The target is a DHH family phosphoesterase from Sulfoacidibacillus ferrooxidans.

Target sequence: FLMHDMHKAVARIQDAIVRKETVMIFGDYDVDGVSSVTILVKVLRKLGVDPLWRVPDRFCEGYGIRPQAVIDAKEQGVHLIITVDNGIAALEAADLARTSGIDLIVTDHHHIGHQLPDAYAL

Starting minibinder sequence: NIIEFAFIFIIKFGKSNSSFKLSHVFDGKQAAEMIRFLIKLLIKGSSKKKIIKEFIKKAKKLSKNPKDAKKYVKKNLKHLFKILKFLEKELGV

Predicted complex (target, then binder):
Amino acid sequence: FLMHDMHKAVARIQDAIVRKETVMIFGDYDVDGVSSVTILVKVLRKLGVDPLWRVPDRFCEGYGIRPQAVIDAKEQGVHLIITVDNGIAALEAADLARTSGIDLIVTDHHHIGHQLPDAYAL
Amino acid sequence: NIIEFAFIFIIKFGKSNSSFKLSHVFDGKQAAEMIRFLIKLLIKGSSKKKIIKEFIKKAKKLSKNPKDAKKYVKKNLKHLFKILKFLEKELGV
């Protein structure tokens, strides 16, 4: 049922583009993370939006978005965060984004038996 | 829809076992700075040659073992460029 969440994520991003909302892309340190951040920035720029992007403050293997990144995003007026990591360690960040009025899109589909974060879309 | 295609590629390519980990040569904070620098150069649209040159220059400046840092960085950048070339071609960016 991945197509349902995909359409939801795409629609939310299109809405952010139309409304000129500040979008943040949160990456990871591996090749997939670096390439994903690069590609998403280029795609969004082609569509007329210049997103903010971040990686974690310290290099930690398998580490997802932390609550501090959500706090920083709120201070910068961000309404939409798109993560390009595993996302499973994002439980605290997803809860904080939800209560802070920030929509969180997680792009990780790799999990059997793991608790999923309460995100806008997975 | 280019957004949908971008997500499809990111999700499918997110299963690579390839590691671009700088922790073998740098501490965690230095590794983070190196990755931020790399992403800035990539997004800016710098040439492959310039990115390799500037990234190696920064790695040698920060590392205790400049020769090892250069070799490690150069090997990992080749892998990254292979992936980016494919994605940029498929997405028209």

All structures and binding outcomes described here come from computation, not from measurement.

## Round 1

A32M/I39K/G92Y is predicted to bind far worse than the starting design, which remains the parent. In the parent, binder Ala32 touches target Tyr29, Ile39 sits against target Val34, Val37 and Trp53, and Gly92 makes a backbone hydrogen bond to target Lys46. The variant cannot be placed reliably. A charge on the hydrophobic patch around binder position 39 is a plausible cause, but no edit is isolated.

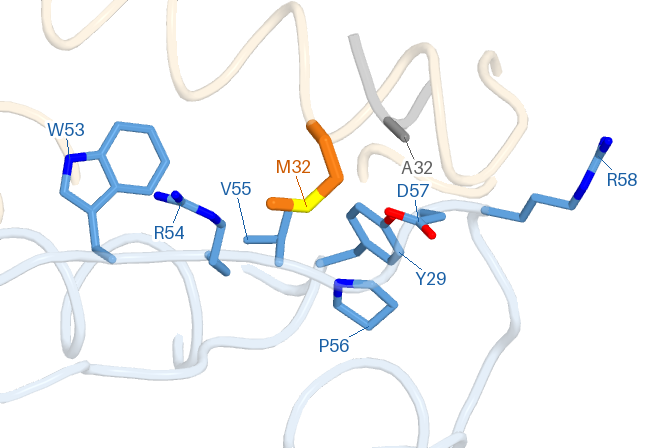
A32M near target Tyr29, Val55 and Asp57, with the variant laid onto the parent's pose (old side chain gray, new one orange, target residues blue). In every panel, a dashed line is a polar contact in that particular model; the description keeps to bonds found in a majority of the models.

## Round 2

With L42H/V93Y, predicted affinity decreases sharply, and the parent is kept. Binder Leu42 only grazes target Val34, Thr38 and Lys42, while the terminal Val93 rests on target Lys42 and Val43. Again no dependable pose emerges, so the contacts cannot show whether histidine's polarity or tyrosine's bulk is responsible.

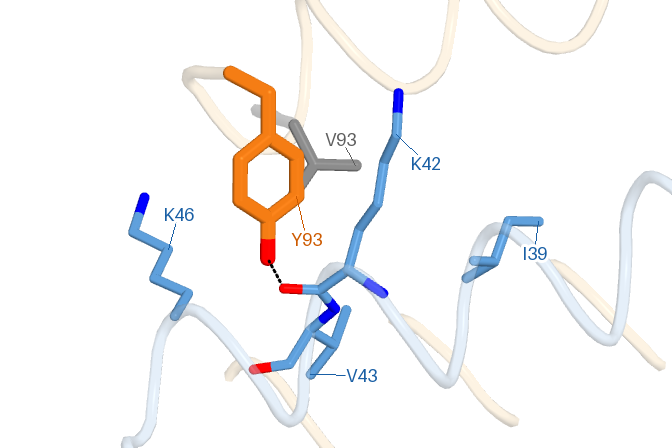
V93Y beside target Ile39, Lys42, Val43 and Lys46.

## Round 3

K21N/L91I ranks lower than the parent and is dropped. Binder loop residue Lys21 lies against target Glu61, a favorable charge pairing, whereas Asn21 merely brushes target Phe59. Binder Ile91 meets target Ile39 more firmly than leucine does, but nearby Leu84 loses target Thr38 and Ile39. Either loss could contribute.

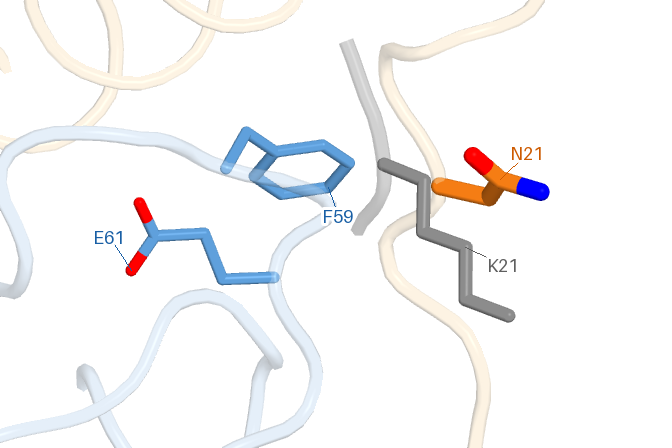
K21N with target Phe59 and Glu61.

## Round 4

I10V/A32L/R36E is expected to reduce affinity and is not retained. In the binder's first helix, shortening Ile10 to valine keeps target Ser36 but gives up Leu40. In the second, Leu32 trades target Tyr29 for Val55 and Asp57. Binder Glu36 preserves arginine's contacts with target Trp53 and Val55, although its negative charge may sit poorly near target Asp57.

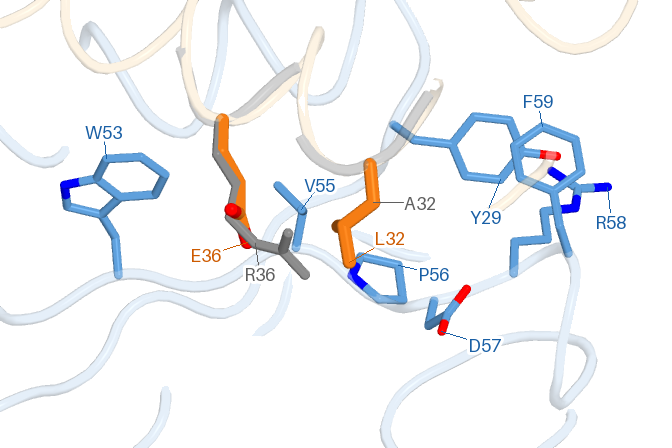
A32L and R36E among target Tyr29, Trp53, Val55 and Asp57.

## Round 5

F7H/E88N is predicted to weaken binding, so the parent stands. Binder Phe7 occupies a largely hydrophobic site formed by target Met6, Ile13, Leu40, Ile82 and Thr107, and the more polar histidine retains only a faint contact with Met6. Binder Asn88 forfeits glutamate's salt bridge to target Lys42. Both changes probably carry a cost.

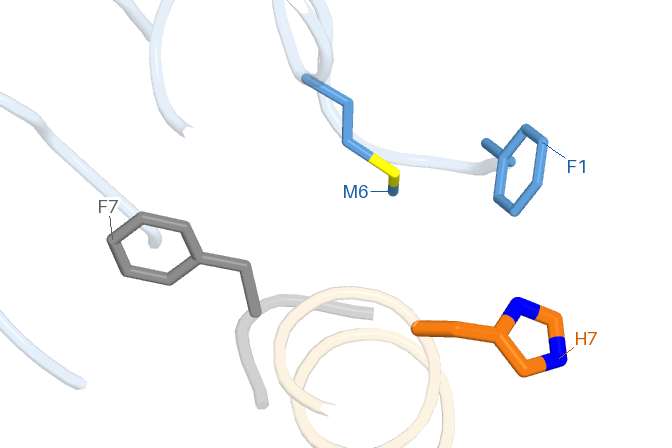
F7H near target Phe1 and Met6, with the parent binder laid onto the new pose.

## Round 6

F7M/I10M/L84Q leaves predicted affinity essentially unchanged and is not adopted. Binder Met7 holds target Met6 and Thr107, and Met10 reproduces isoleucine's contacts with target Ser36 and Leu40. In the binder's fourth helix, Gln84 keeps target Thr38 but releases Ser35 and Ile39. Flexible nonpolar side chains seem tolerable at binder positions 7 and 10.

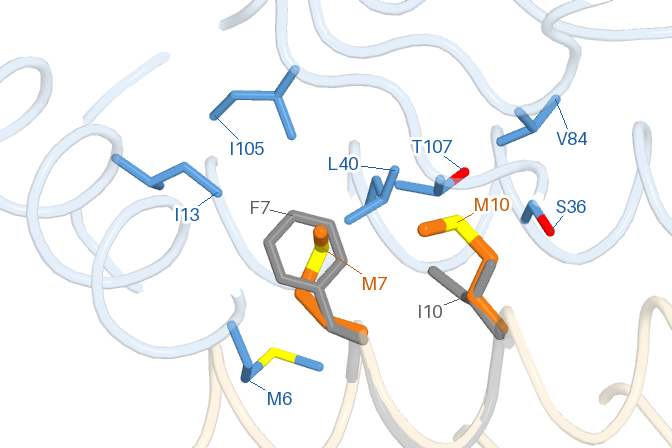
F7M and I10M facing target Met6, Ser36, Leu40 and Thr107.

## Round 7

I8V/S23T ranks about level with the parent, which is retained. Binder residue 8 skims target Met6 as either isoleucine or valine, and Thr23 lies against target Phe59 just as serine does. These conservative edits leave the contacts intact.

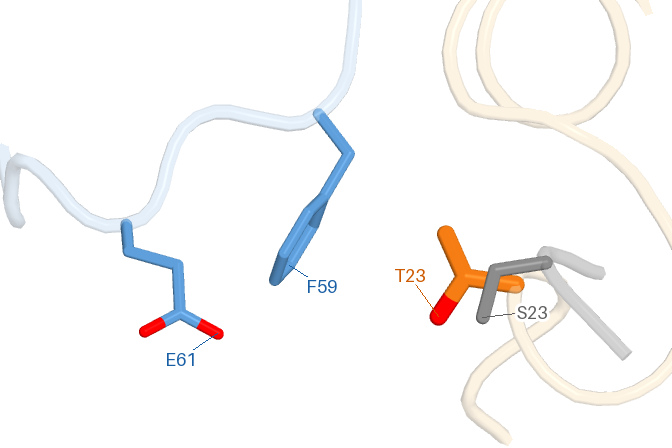
S23T beside target Phe59 and Glu61.

## Round 8

Predicted affinity decreases steeply with I3V/I39Y/I43Y, and the variant is discarded. Binder Val3 loses isoleucine's contact with target Leu47. Both tyrosines preserve the old contacts and add hydrogen bonds, Tyr39 to the backbone of target Asp28 and Tyr43 to target Arg45, Asp50 and Pro51. However, binder Phe7 loses target Leu40, and Leu80 loses target Val34. The large rings may prevent the other helices from seating closely.

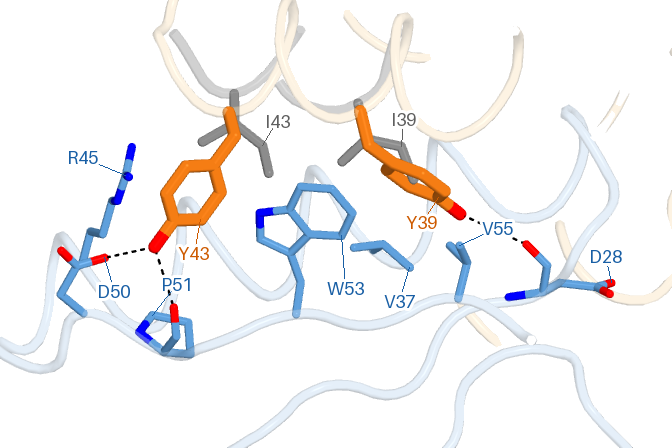
I39Y and I43Y among target Asp28, Val37, Arg45, Asp50 and Trp53.

## Round 9

F7L/N76A is predicted to bind better and becomes the parent. Binder Leu7 keeps target Met6 and Ile13, leaves Leu40, Ile82 and Thr107, and reaches Leu122. Along the same helix, Ile3 gains target Gln14, Glu4 gains Val10, and Ile10 gains Thr107. Binder Ala76 lightly touches target Val31, where asparagine has no lasting contact. Leucine may let the first helix settle more snugly, though the two edits are not tested apart.

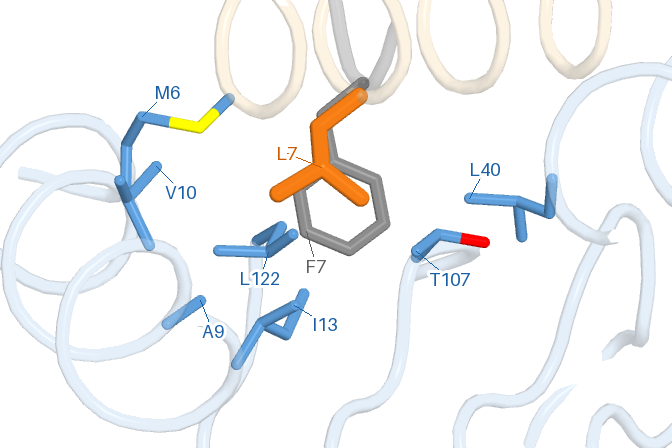
F7L with target Met6, Ile13, Leu40, Thr107 and Leu122.

## Round 10

R36Q/I39F ranks far lower than the new parent and is set aside. Binder Gln36 still touches target Val55 but lacks arginine's hydrogen bond to that residue's backbone and its contact with Trp53. Binder Phe39 adds target Val55 to isoleucine's partners, so its contacts do not explain the drop. Together with rounds 1 and 8, this suggests that position 39 suits a compact aliphatic residue, although other edits accompany each substitution.

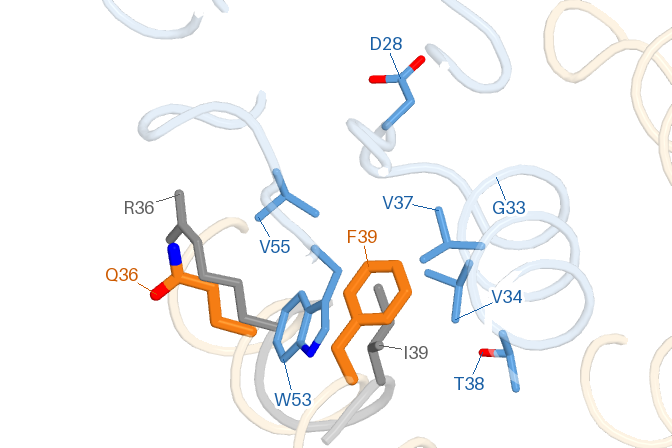
I39F and R36Q against target Val34, Val37, Trp53 and Val55.

## Round 11

I10N/F20W is predicted to bind worse, and the parent is unchanged. Binder Asn10 hydrogen-bonds to target Ser36 and Thr107 but loses isoleucine's hold on Leu40. Binder Trp20 stays against target Val31 without the backbone hydrogen bond that Phe20 makes there. The new polar bonds apparently do not repay these losses.

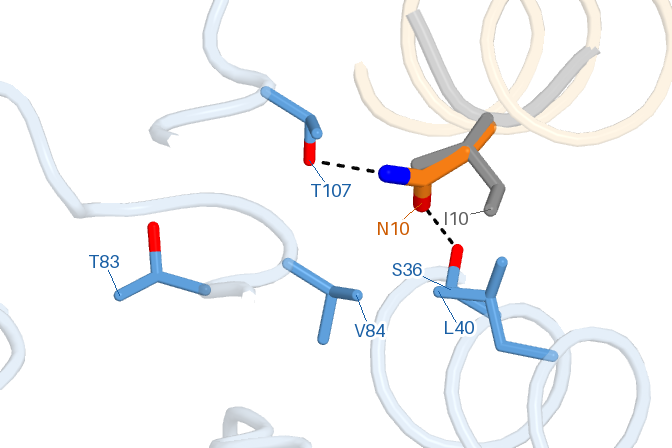
I10N surrounded by target Ser36, Leu40, Val84 and Thr107.

## Round 12

F9W/I10R/K29R is expected to reduce affinity and goes no further. Binder Trp9 lies against target Asp32 and Ser35, where phenylalanine hardly engages. Binder Arg10 forms a salt bridge with target Asp85 and hydrogen-bonds to Thr107, but abandons Ser36, Leu40 and Val84. Binder Arg29 loses lysine's contact with target Asp57. As in round 11, polar bonds at position 10 seem a poor substitute for nonpolar packing.

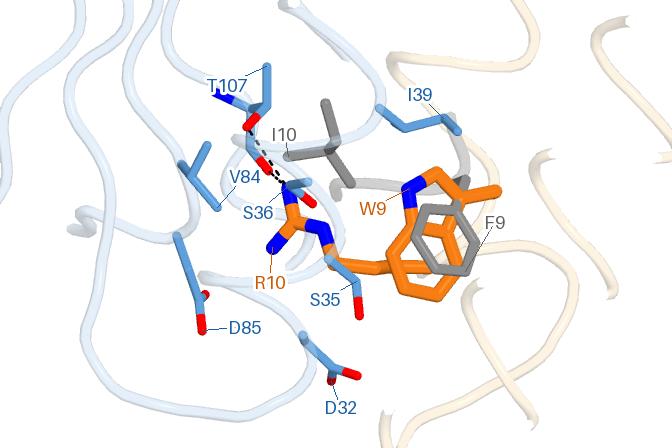
I10R and F9W near target Asp32, Ser35, Asp85 and Thr107, with the parent binder laid onto the new pose.

## Round 13

A6V/F20Y/I83Q is predicted to strengthen binding and is carried forward as the parent. Binder Val6 fills space against target Leu40 and Val43, a surface alanine scarcely reaches. Binder Tyr20 keeps phenylalanine's packing and backbone hydrogen bond with target Val31. Binder Gln83 hydrogen-bonds to target Asp32 and Ser35, polar residues that isoleucine only brushes, and Ser19 also gains bonds to Asp32. Matching nonpolar and polar surfaces plausibly explains the gain, but no single edit can be credited.

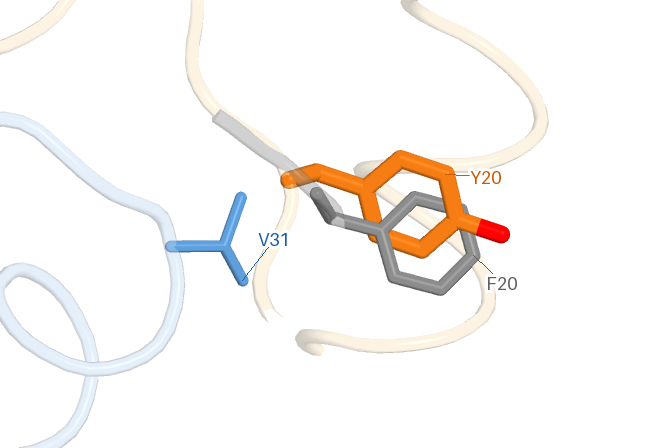
F20Y against target Val31.

## Round 14

G14R/S23R/G28E ranks lower, leaving the parent in place. Binder Arg14 forms salt bridges with target Asp28, Asp30 and Asp85, where glycine has no stable contact, but Ser19 loses its bonds to target Asp32. Binder Arg23 only grazes target Tyr29. Binder Glu28 touches target Arg58 and Phe59 yet lacks glycine's backbone hydrogen bond to Phe59, perhaps because a side chain hinders close approach.

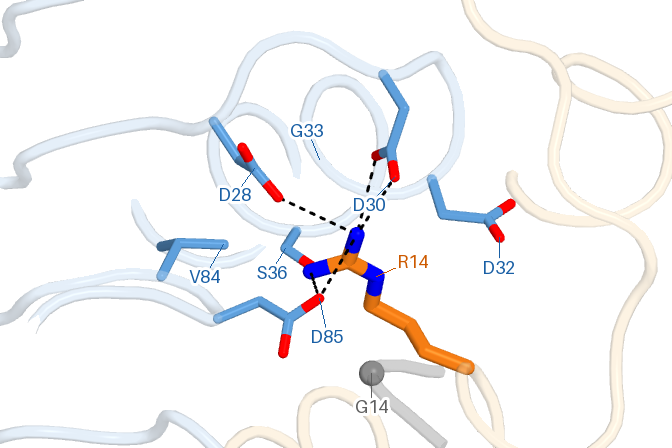
G14R among target Asp28, Asp30, Asp32 and Asp85, with the parent binder laid onto the new pose.

## Round 15

G14R/I43L is predicted to bind about as well as the parent and is not taken up. Binder Arg14 again bridges the acidic cluster, while Ile10 loses target Thr107 and Ile11 loses target Leu122. Binder Leu43 keeps target Val41 and Trp53 and adds Thr38, but drops a backbone hydrogen bond to Arg45. The salt bridges bring no evident net gain, and the decline in round 14 more likely involves S23R or G28E.

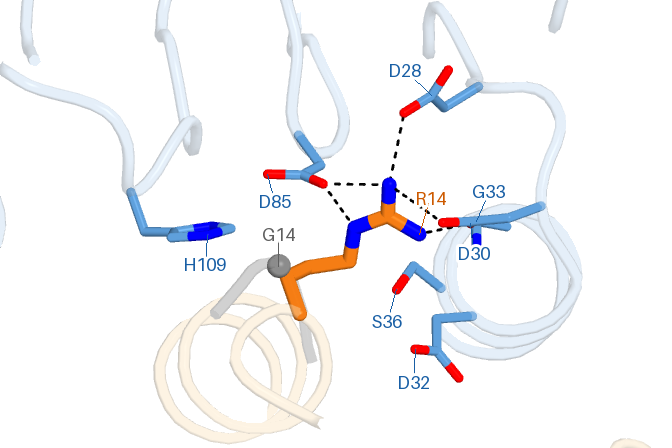
G14R with target Asp28, Asp30, Asp85 and His109.

## Round 16

Predicted affinity decreases with I35L/L91F, so the parent remains. Binder Leu35 keeps target Tyr29 but loses isoleucine's contact with Val34. Binder Phe91 keeps target Ile39 but loses leucine's contact with Val43. Both edits preserve hydrophobicity, which suggests that side-chain shape matters too.

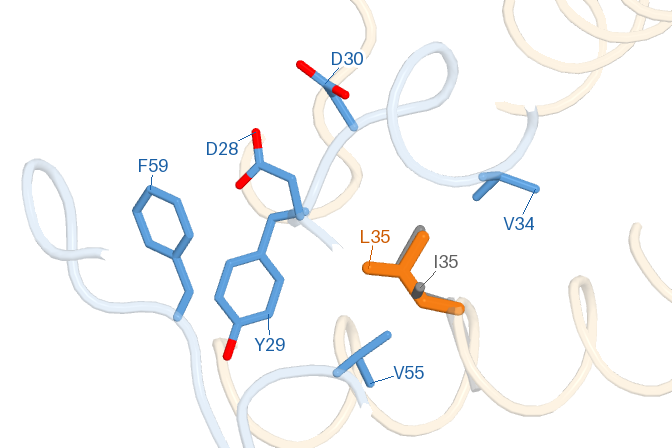
I35L near target Tyr29, Val34 and Val55.

## Round 17

V6Y/I10L/F13Y is predicted to weaken binding and is not kept. Binder Tyr6 hydrogen-bonds to the backbone of target Ser36 and exchanges Val43 for Ile39. Binder Leu10 retains target Val84 and Thr107 but loses Ser36 and Leu40, while Tyr13 gives up a marginal contact with target Asp32. Binder Leu7 also loses target Ile13, so the bulky Tyr6 may be displacing the helix.

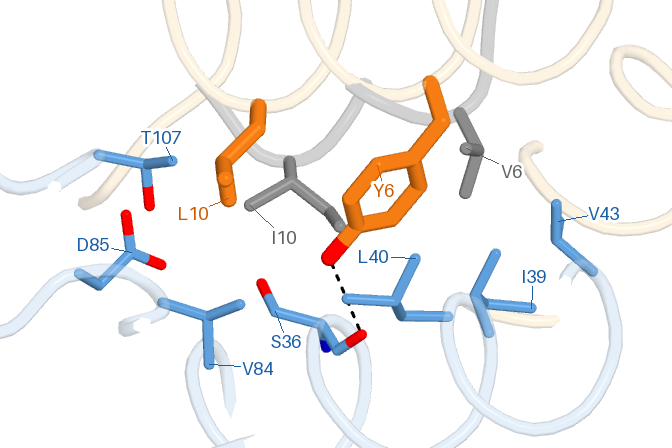
I10L and V6Y against target Ser36, Ile39, Leu40, Val43 and Thr107.

## Final design

The best design comes from round 13 and carries A6V/F7L/F20Y/N76A/I83Q. It ranks far higher than the starting design, and its interface is predicted with confidence.

Final sequence: NIIEFVLIFIIKFGKSNSSYKLSHVFDGKQAAEMIRFLIKLLIKGSSKKKIIKEFIKKAKKLSKNPKDAKKYVKKALKHLFKQLKFLEKELGV

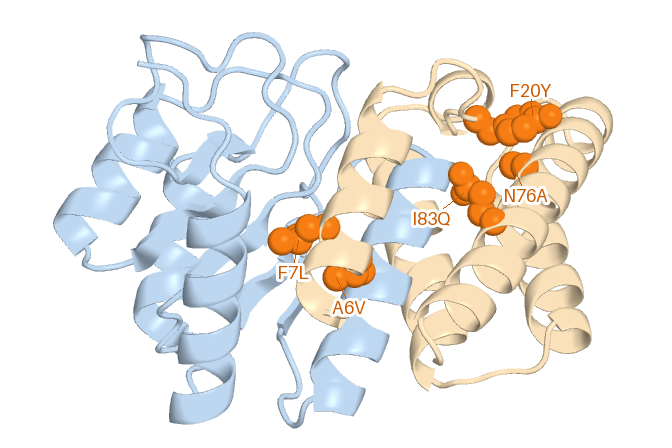
The final complex, with the target pale blue, the binder pale orange and side chains that differ from the start as orange spheres.

## What the predictions favor

The predictions favor aliphatic side chains on the target's hydrophobic surfaces. Binder Ile3, Val6, Leu7 and Ile10 cover the region around target Met6, Ile13, Leu40 and Val43. Methionine appears tolerable at positions 7 and 10, and every variant that takes position 10 off target Leu40 ranks lower. Binder Ile35, Ile39 and Ile43 cover target Tyr29, Val34, Val37, Val41 and Trp53, while Leu91 and Val93 rest on target Ile39 and Val43.

Polar groups are favored where the target offers partners: binder Ser19 and Gln83 at target Asp32, Lys21 at Glu61, Glu88 at Lys42, and Arg36 along the backbone near Val55 and Pro56. Binder Tyr20 and Gly28 preserve backbone hydrogen bonds to target Val31 and Phe59.

Since edits are always tested in combination, the cautions are inferences. The predictions disfavor aromatic residues at binder positions 6, 39 and 91, polar or charged residues at 7, 10 and 39, and added hydrogen bonds or salt bridges that come at the expense of existing packing.